The surface this binder covers has two parts. One is a stretch of helices rich in acidic side chains, with small nonpolar patches between them. The other is a set of neighbouring strands offering tyrosines, a valine, an isoleucine and exposed backbone. Both belong to an N-acetyltransferase from Alteromonadales, and the binder is a 121-residue nanobody.

Target sequence: MISLRKMKADEYPAYCDYFIADYADDLAQNYGHSIEAATELAQQTLLSSLPDGIESKKHDLLCIELNSNSSKVIGYLWHSIKASDASTFIYDFYIEAQYRGSGYGKQALNQLENLLATVGIDQIKLRVAFNNQRALALYKEVGFAISGYNMSKKITAMTNNT

Starting nanobody: QVQLVETGGGLVQPGGSLRLSCAASGFTGIILPYGWARQVPGKGLEWVSYISIFGGTKYQDSVKGRFTISRDNAKSTVYLQMNSLKPEDTAVYYCATARRRGLYRIVFASWGQGTQVTVSS

Predicted starting complex, target first:
């Protein structure tokens, strides 16, 4: 059994380090950026998304805690509410590898749904990388439907002769 | 590829202080987590300290309270202030870029060449 709670201010720097590294890997894998360029893009994305850090309006930075006598953080869930269309967008959802395959991801999403219903949100949106088969399988199992594909093509520039 | 250059090592008496500097170049537009590790004679490489992109720090228990990691992002430089030095702090000190992998694991990635710190009377 797990619970969702707000991330503490002293946990935020560690979350940022994790997110930048993790998202940079995703960008490098999916769009062909060098790891250095992907890291810069991930950092810029984080800073532009969370201009006030953990206190940024309409953003919820949550920790996933395993319910036990010693309460242990096993993951993160970052989402942002768009009240104008009654939706939220999941920016990041992470569970430590040793806790995967035990249903905790499904529990976390179910608890998020229950929380969102109390504040009038009726849709959860996300993006999952094409090569992230584990996450895709979980999202399909809990009822997400594919709404489209994000695609990219690299363009080769020609050198001018003058 | 980030290139790292450590400076500030040397010979110091027990109880003394040194400040190590680690200058990053080659990809200086990026703000990264950093750490320090040391190679103690006759022992393996051991981590010393870590600093996050936004200033959170961690220390090995044997240096906690004596060593302070800090960073100046405008200069792309990381520092290790070492106070109350002991003979057992004698080592080659390496600066490294770091990556946080999940909640608890920190992996050092790109390494400097190292600087010798010798604590001896």
């Amino acid at each position: 059994m797990i619970s969702l709670r707000k991330m503490k201010a002293d946990e935020y720097p560690a979350y940022c380090d994790y997110f930048i590294a993790d998202y940079a890997d995703d960008l490098a894998q999916n769009y062909g950026h060098s790891i250095e360029a992907a890291t810069e893009l991930a950092q810029q994305t984080l800073l532009s998304s969370l201009p006030d850090g953990i206190e940024s309006k309409k953003h919820d930075l949550l920790c996933i805690e395993l319910n036990s006598n010693s309460s242990k953080v096993i993951g993160y869930l970052w989402h942002s509410i768009k009240a104008s269309d009654a939706s939220t967008f999941i920016y990041d959802f992470y569970i430590e590898a040793q806790y995967r395959g035990s249903g905790y991801g499904k529990q976390a999403l179910n608890q998020l749904e229950n929380l969102l219903a109390t504040v009038g949100i009726d849709q959860i949106k996300l993006r999952v990388a094409f090569n992230n088969q584990r996450a895709l399988a979980l999202y399909k199992e809990v009822g997400f439907a594919i709404s489209g594909y994000n695609m990219s093509k690299k363009i080769t520039a020609m050198t001018n002769n003058t | 590829q980030v290139q790292l250059v450590e400076t500030g090592g040397g010979l110091v008496q027990p109880g003394g202080s040194l400040r190590l500097s680690c200058a990053a170049s080659g990809f200086t537009g990026i703000i990264l987590p950093y750490g320090w590790a040391r190679q103690v004679p006759g022992k393996g490489l051991e981590w010393v300290s870590y600093i996050s992109i936004f200033g959170g720090t961690k220390y090995q228990d044997s240096v906690k309270g004596r060593f302070t990691i800090s960073r100046d992002n405008a200069k792309s430089t990381v520092y290790l202030q070492m106070n109350s030095l002991k003979p057992e702090d004698t080592a080659v000190y390496y600066c490294a870029t770091a990556r946080r992998r999940g909640l608890y694991r920190i992996v050092f990635a790109s390494w400097g060449q190292g600087t010798q710190v010798t604590v001896s009377s």

Residues are numbered sequentially along each chain, without an antibody numbering scheme. Every structure and every verdict on binding here comes from computation, not from experiment.

At the start, the nanobody's CDR1 lies against the target's Glu36, Glu40 and Gln43, and CDR2 gathers around the target's Asp17. CDR3 spans both parts of the site, with its three arginines on the helices and Leu103 and Tyr104 on the strands. Each step changes the parent sequence, meaning the best design so far, and is compared with it.

The first step, L103P in CDR3, scores above the parent sequence and is kept. Leucine lay against the target's Val73, Ile74, Tyr76, Tyr94 and Glu96, while proline gives up Ile74 and Tyr94. Nearby, however, the binder's Arg101 gains a backbone hydrogen bond to target Tyr94, and its Tyr104 settles against Val73. Proline restricts the backbone and may hold the loop in a helpful shape, outweighing a lost hydrogen bond between binder Ile31 and target Gln43.

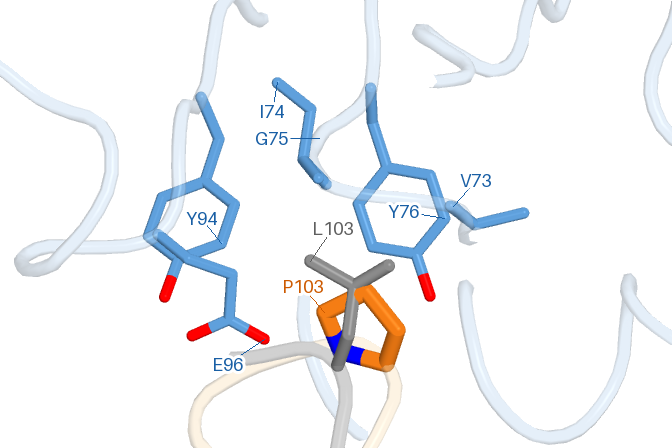
L103P beside the target's Val73, Tyr76 and Glu96, with the old side chain gray, the new one orange and target residues blue. The close-ups each come from a single predicted structure, whose polar contacts are dashed; the text counts only contacts that most of the models share.

Y50H in CDR2, together with P103E, scores far below the parent sequence. The model cannot place this variant with confidence. Tyr50 had hydrogen-bonded to the target's Asp17, which a shorter histidine may not reach, and glutamate at 103 would bring negative charge near target Glu96. Either could be responsible.

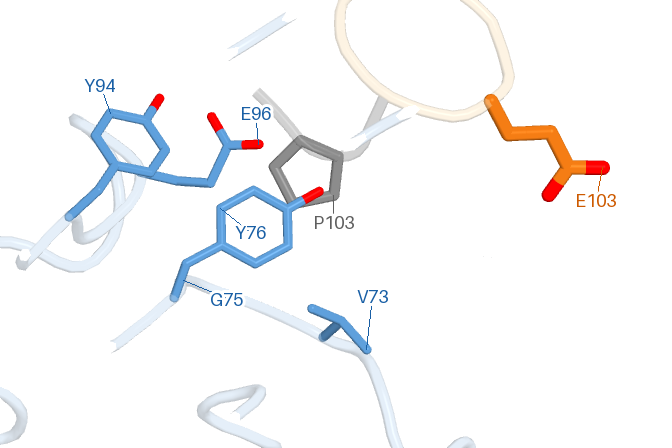
P103E overlaid on the parent's pose, near target Val73, Tyr76 and Glu96.

Combining G102M, P103K and Y104L in CDR3 also lands far below, with no reliable binding mode. Gly102 had only grazed the target's Tyr18, Tyr76, Tyr94 and Glu96, where methionine may not fit. The proline ring goes too, as does Tyr104's hydrogen bond to the backbone of target Val73.

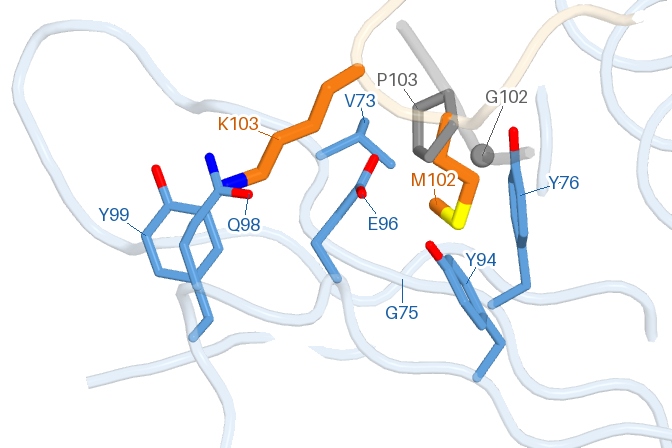
P103K and G102M overlaid on the parent's pose, near target Tyr76, Tyr94 and Glu96.

Y104N on its own scores level with the parent sequence and is not kept. Tyrosine rested on the target's Lys72 and Val73. Asparagine retains the hydrogen bond to Val73's backbone and turns to target Glu96, bonding to it through both side chain and backbone. Trading aromatic packing for polar contacts appears to be an even exchange.

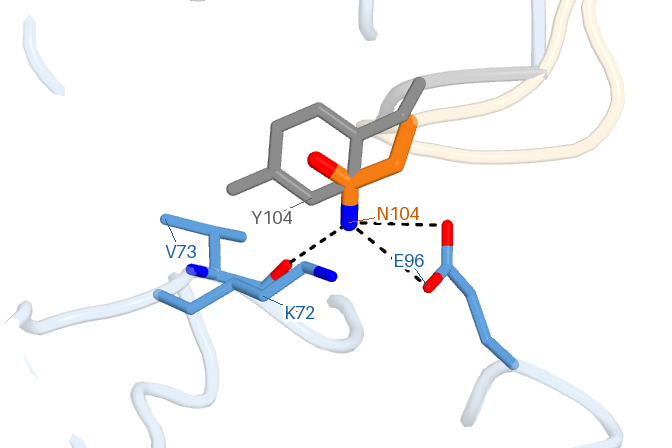
Y104N with the target's Lys72, Val73 and Glu96.

Next come I30V in CDR1, G56A in CDR2 and Y104R, which together leave the score about unchanged. Valine covers the target's Thr39 and Glu40 as isoleucine did, and alanine adds contact with target Pro13. Arginine keeps the Val73 bond and forms a salt bridge with target Glu96, but it sits close to the positive Lys72, so attraction and repulsion may cancel.

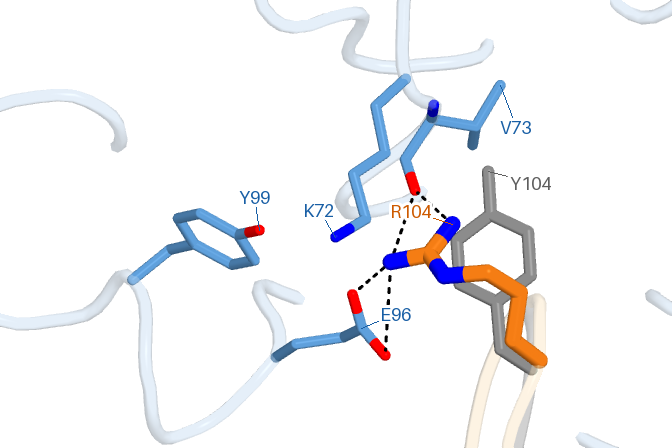
Y104R among the target's Lys72, Val73 and Glu96.

I31Q in CDR1, paired with Y104N, scores above the parent sequence, and both substitutions carry forward. Asn104 again bonds to the target's Val73 and Glu96, and binder Pro103 now reaches target Ile74 and Tyr94. Since Y104N alone was neutral, Gln31 seems to contribute, perhaps only in combination. Its own contacts do not show how: like isoleucine, it merely brushes target Gln43.

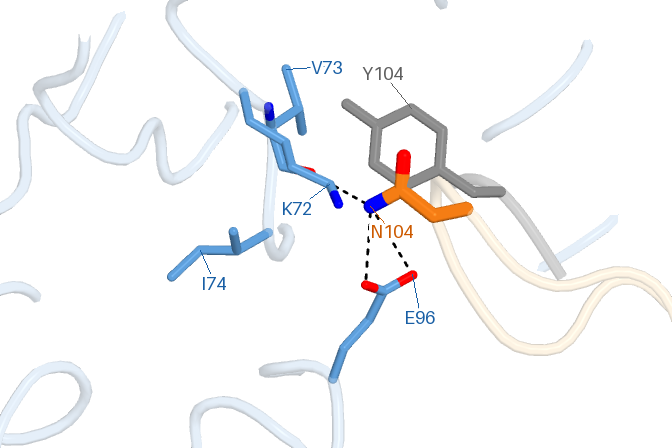
Y104N beside the target's Val73, Ile74 and Glu96.

With I30L, the score holds steady and the parent sequence stays. Leucine lies on the same target residues, Thr39 and Glu40, suggesting that this spot is indifferent to where an aliphatic side chain branches.

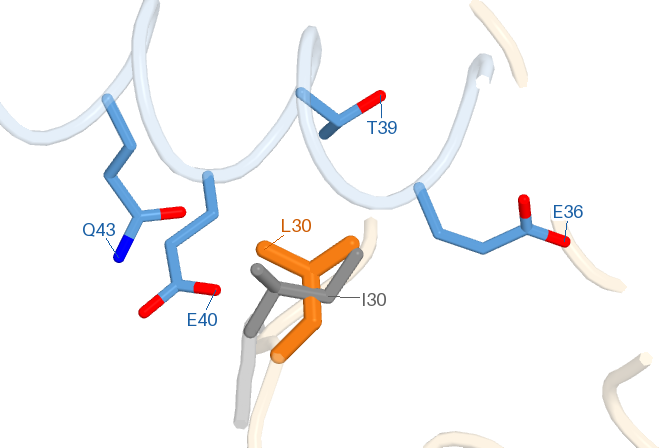
I30L against the target's Thr39 and Glu40.

F27I in CDR1, with G102R and N104K, falls far below the parent sequence. No trustworthy complex emerges, so the causes are guesses. The variant removes a ring that rested on the target's Glu36, puts a long side chain where glycine had none, and replaces the asparagine that bonded to target Val73 and Glu96 with a positive charge near Lys72.

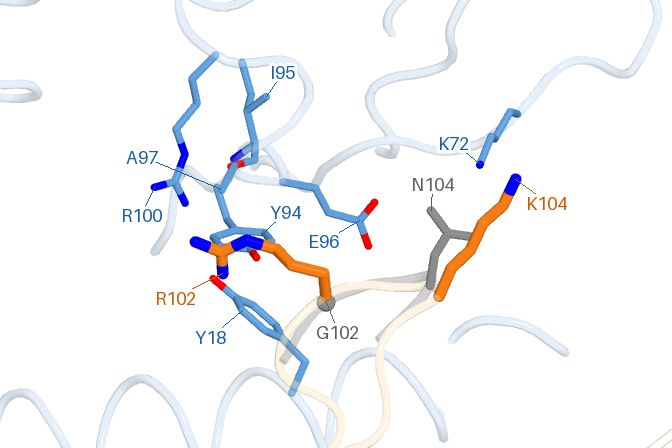
N104K and G102R overlaid on the parent's pose, near target Tyr18, Lys72 and Glu96.

The CDR1 pair I30V and Q31P scores on a par with the parent sequence. Valine maintains contact with the target's Thr39 and Glu40, and proline skims Gln43 just as glutamine did. Position 31 apparently does not need a polar side chain.

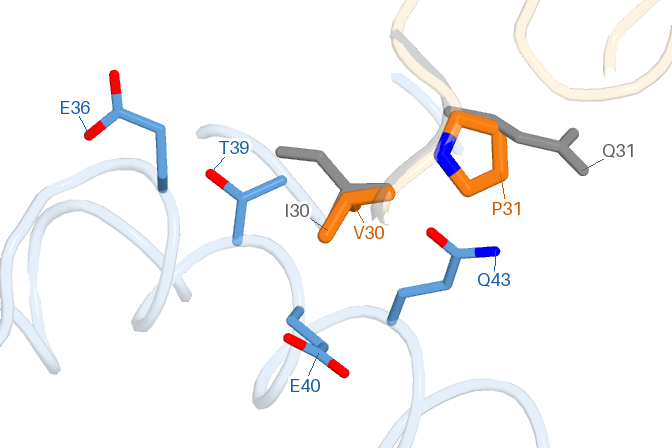
I30V and Q31P near the target's Thr39, Glu40 and Gln43.

Trying I30V and Q31P with A109T in CDR3 again gives a tie, and none is kept. Neither alanine nor threonine at 109 makes lasting contact with the target. Val30 shifts from target Thr39 toward Gln43 and binder Pro103 loses target Tyr94, at no evident cost.

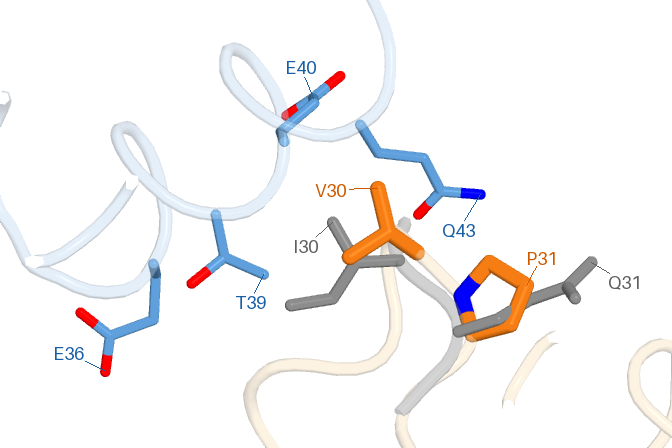
I30V and Q31P alongside the target's Glu40 and Gln43.

I30V with F54L in CDR2 scores about the same as the parent sequence. Position 30 keeps its partners. Phe54 lay on the target's Cys16 and Leu47, whereas leucine sits on Tyr12, Pro13 and Cys16, seemingly swapping one nonpolar patch for an equivalent one.

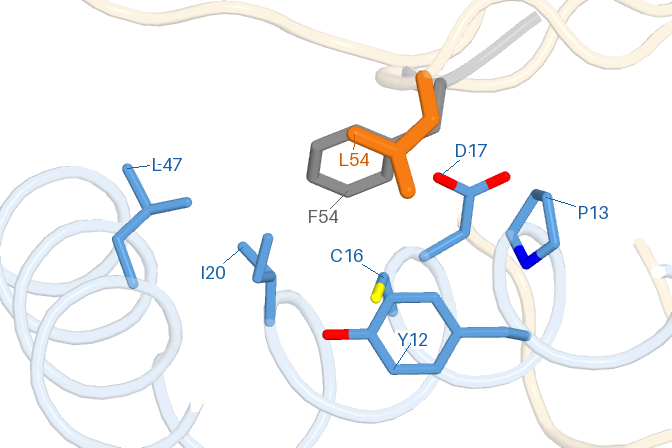
F54L among the target's Tyr12, Pro13, Cys16 and Leu47.

A step with F54T, R101Y and G102Y comes in far below the parent sequence. The prediction settles on no convincing arrangement. Threonine offers less nonpolar surface to the target's Cys16 and Leu47. The two tyrosines remove a positive charge and add bulky rings where the loop bonded to target Tyr94. Their effects cannot be separated.

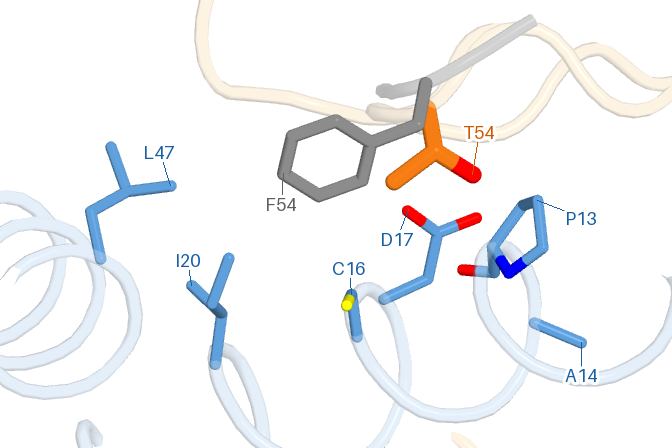
F54T overlaid on the parent's pose, near target Cys16 and Leu47.

I30V, F54L and G56A together score above the parent sequence and all three are adopted. Val30 stays on the target's Thr39 and Glu40, and Leu54 again takes Tyr12, Pro13 and Cys16. Ala56 now presses on target Pro13, which glycine hardly reached, although binder Ser52 loses a hydrogen bond to Asp17. The first two substitutions were neutral without G56A, so the added methyl appears to tip the balance. It may need Leu54 beside it, since an earlier combination containing G56A gained nothing.

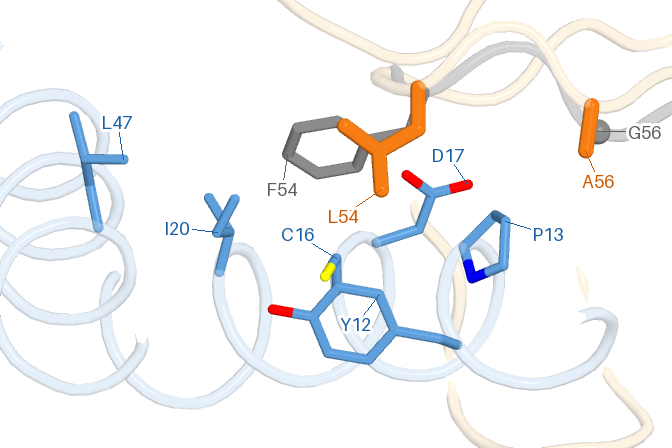
F54L and G56A around the target's Tyr12, Pro13 and Cys16.

R100Q in CDR3 scores below the parent sequence. Glutamine touches the same target residues as arginine, Ala14, Asp17 and Tyr18, while binder Arg99 loses its packing against target Ala21. Losing a positive charge beside Asp17 is a plausible cause, even though no salt bridge was modelled there.

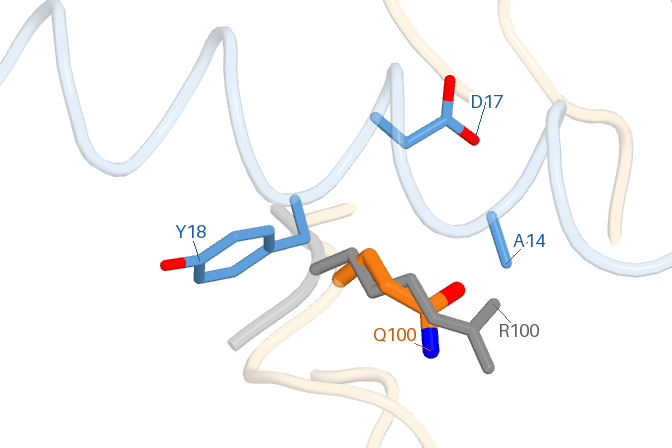
R100Q with the target's Ala14, Asp17 and Tyr18.

Q31K, I53R and A56W put the score far below that of the parent sequence. In CDR2, Arg53 keeps isoleucine's backbone hydrogen bond to the target's Asp17 and adds a salt bridge, and Trp56 extends past target Pro13 to Asp10. But Lys31 lacks the backbone bond to target Gln43 that Gln31 makes in this parent, Val30 leaves target Thr39, and Leu54 leaves target Cys16. The larger side chains may be levering their neighbours off the helices.

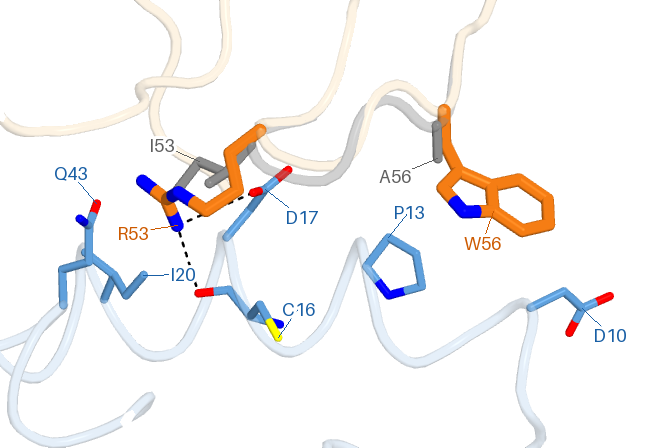
I53R and A56W near the target's Asp10, Pro13 and Asp17.

The combination of I53V, G102L and N104G scores far below as well, with no dependable placement. Valine trims a side chain that lay on the target's Asp17, leucine may crowd the target tyrosines around position 102, and glycine removes the amide that bonded to target Val73 and Glu96.

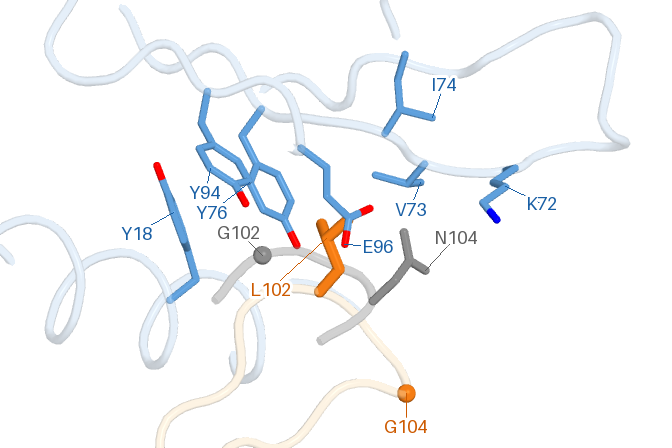
G102L and N104G overlaid on the parent's pose, near target Val73, Tyr94 and Glu96.

I53R with N104F ends up below the parent sequence. Arg53 keeps the backbone bond to the target's Asp17 and leans on Ile20, this time without a salt bridge. Phenylalanine rests on target Lys72 but loses all of asparagine's hydrogen bonds to Val73 and Glu96. That is a likely cost, though Arg53 may share the blame, and the binder also loses contacts with target Gln43 and Ile74.

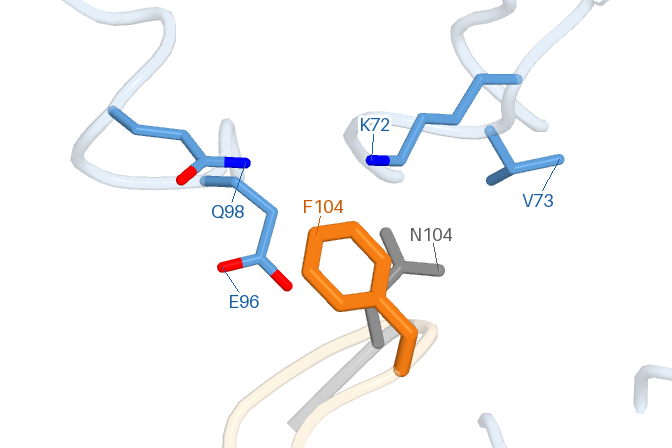
N104F beside the target's Lys72, Val73 and Glu96.

The best design overall carries I30V, I31Q, F54L, G56A, L103P and Y104N. It scores far above the starting nanobody, and its interface is predicted with confidence.

Final nanobody: QVQLVETGGGLVQPGGSLRLSCAASGFTGVQLPYGWARQVPGKGLEWVSYISILGATKYQDSVKGRFTISRDNAKSTVYLQMNSLKPEDTAVYYCATARRRGPNRIVFASWGQGTQVTVSS

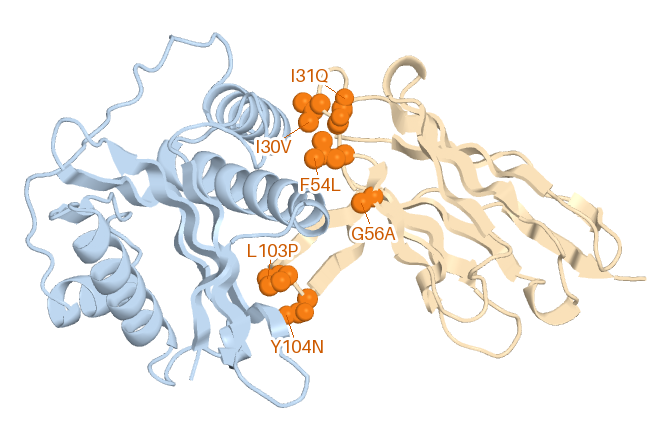
The final complex, with the target pale blue, the binder pale orange and side chains that differ from the start as orange spheres.

On the acidic helices, the predictions favor keeping the binder's CDR3 arginines. Arg99 and Arg101 form salt bridges with the target's Asp25, and Arg100 scores above glutamine beside Asp17. That aspartate also takes hydrogen bonds from binder Tyr50 and the backbone of Ile53. Around target Pro13 and Cys16, modest nonpolar side chains do best, with leucine at binder position 54 and alanine at 56. CDR1 is more forgiving: valine, leucine or isoleucine serves at 30, and glutamine or proline at 31.

On the strands, the predictions favor glycine at binder position 102, proline at 103, and a side chain at 104 that can donate a hydrogen bond to the backbone of target Val73. Asparagine does so while also engaging Glu96.

The changes to avoid are bulk at 102, charge at 103, loss of hydrogen bonding at 104, and large side chains at 53 and 56. These appeared only in combinations, so each is a suspect rather than a proven cause, but every variant carrying one scores below its parent sequence.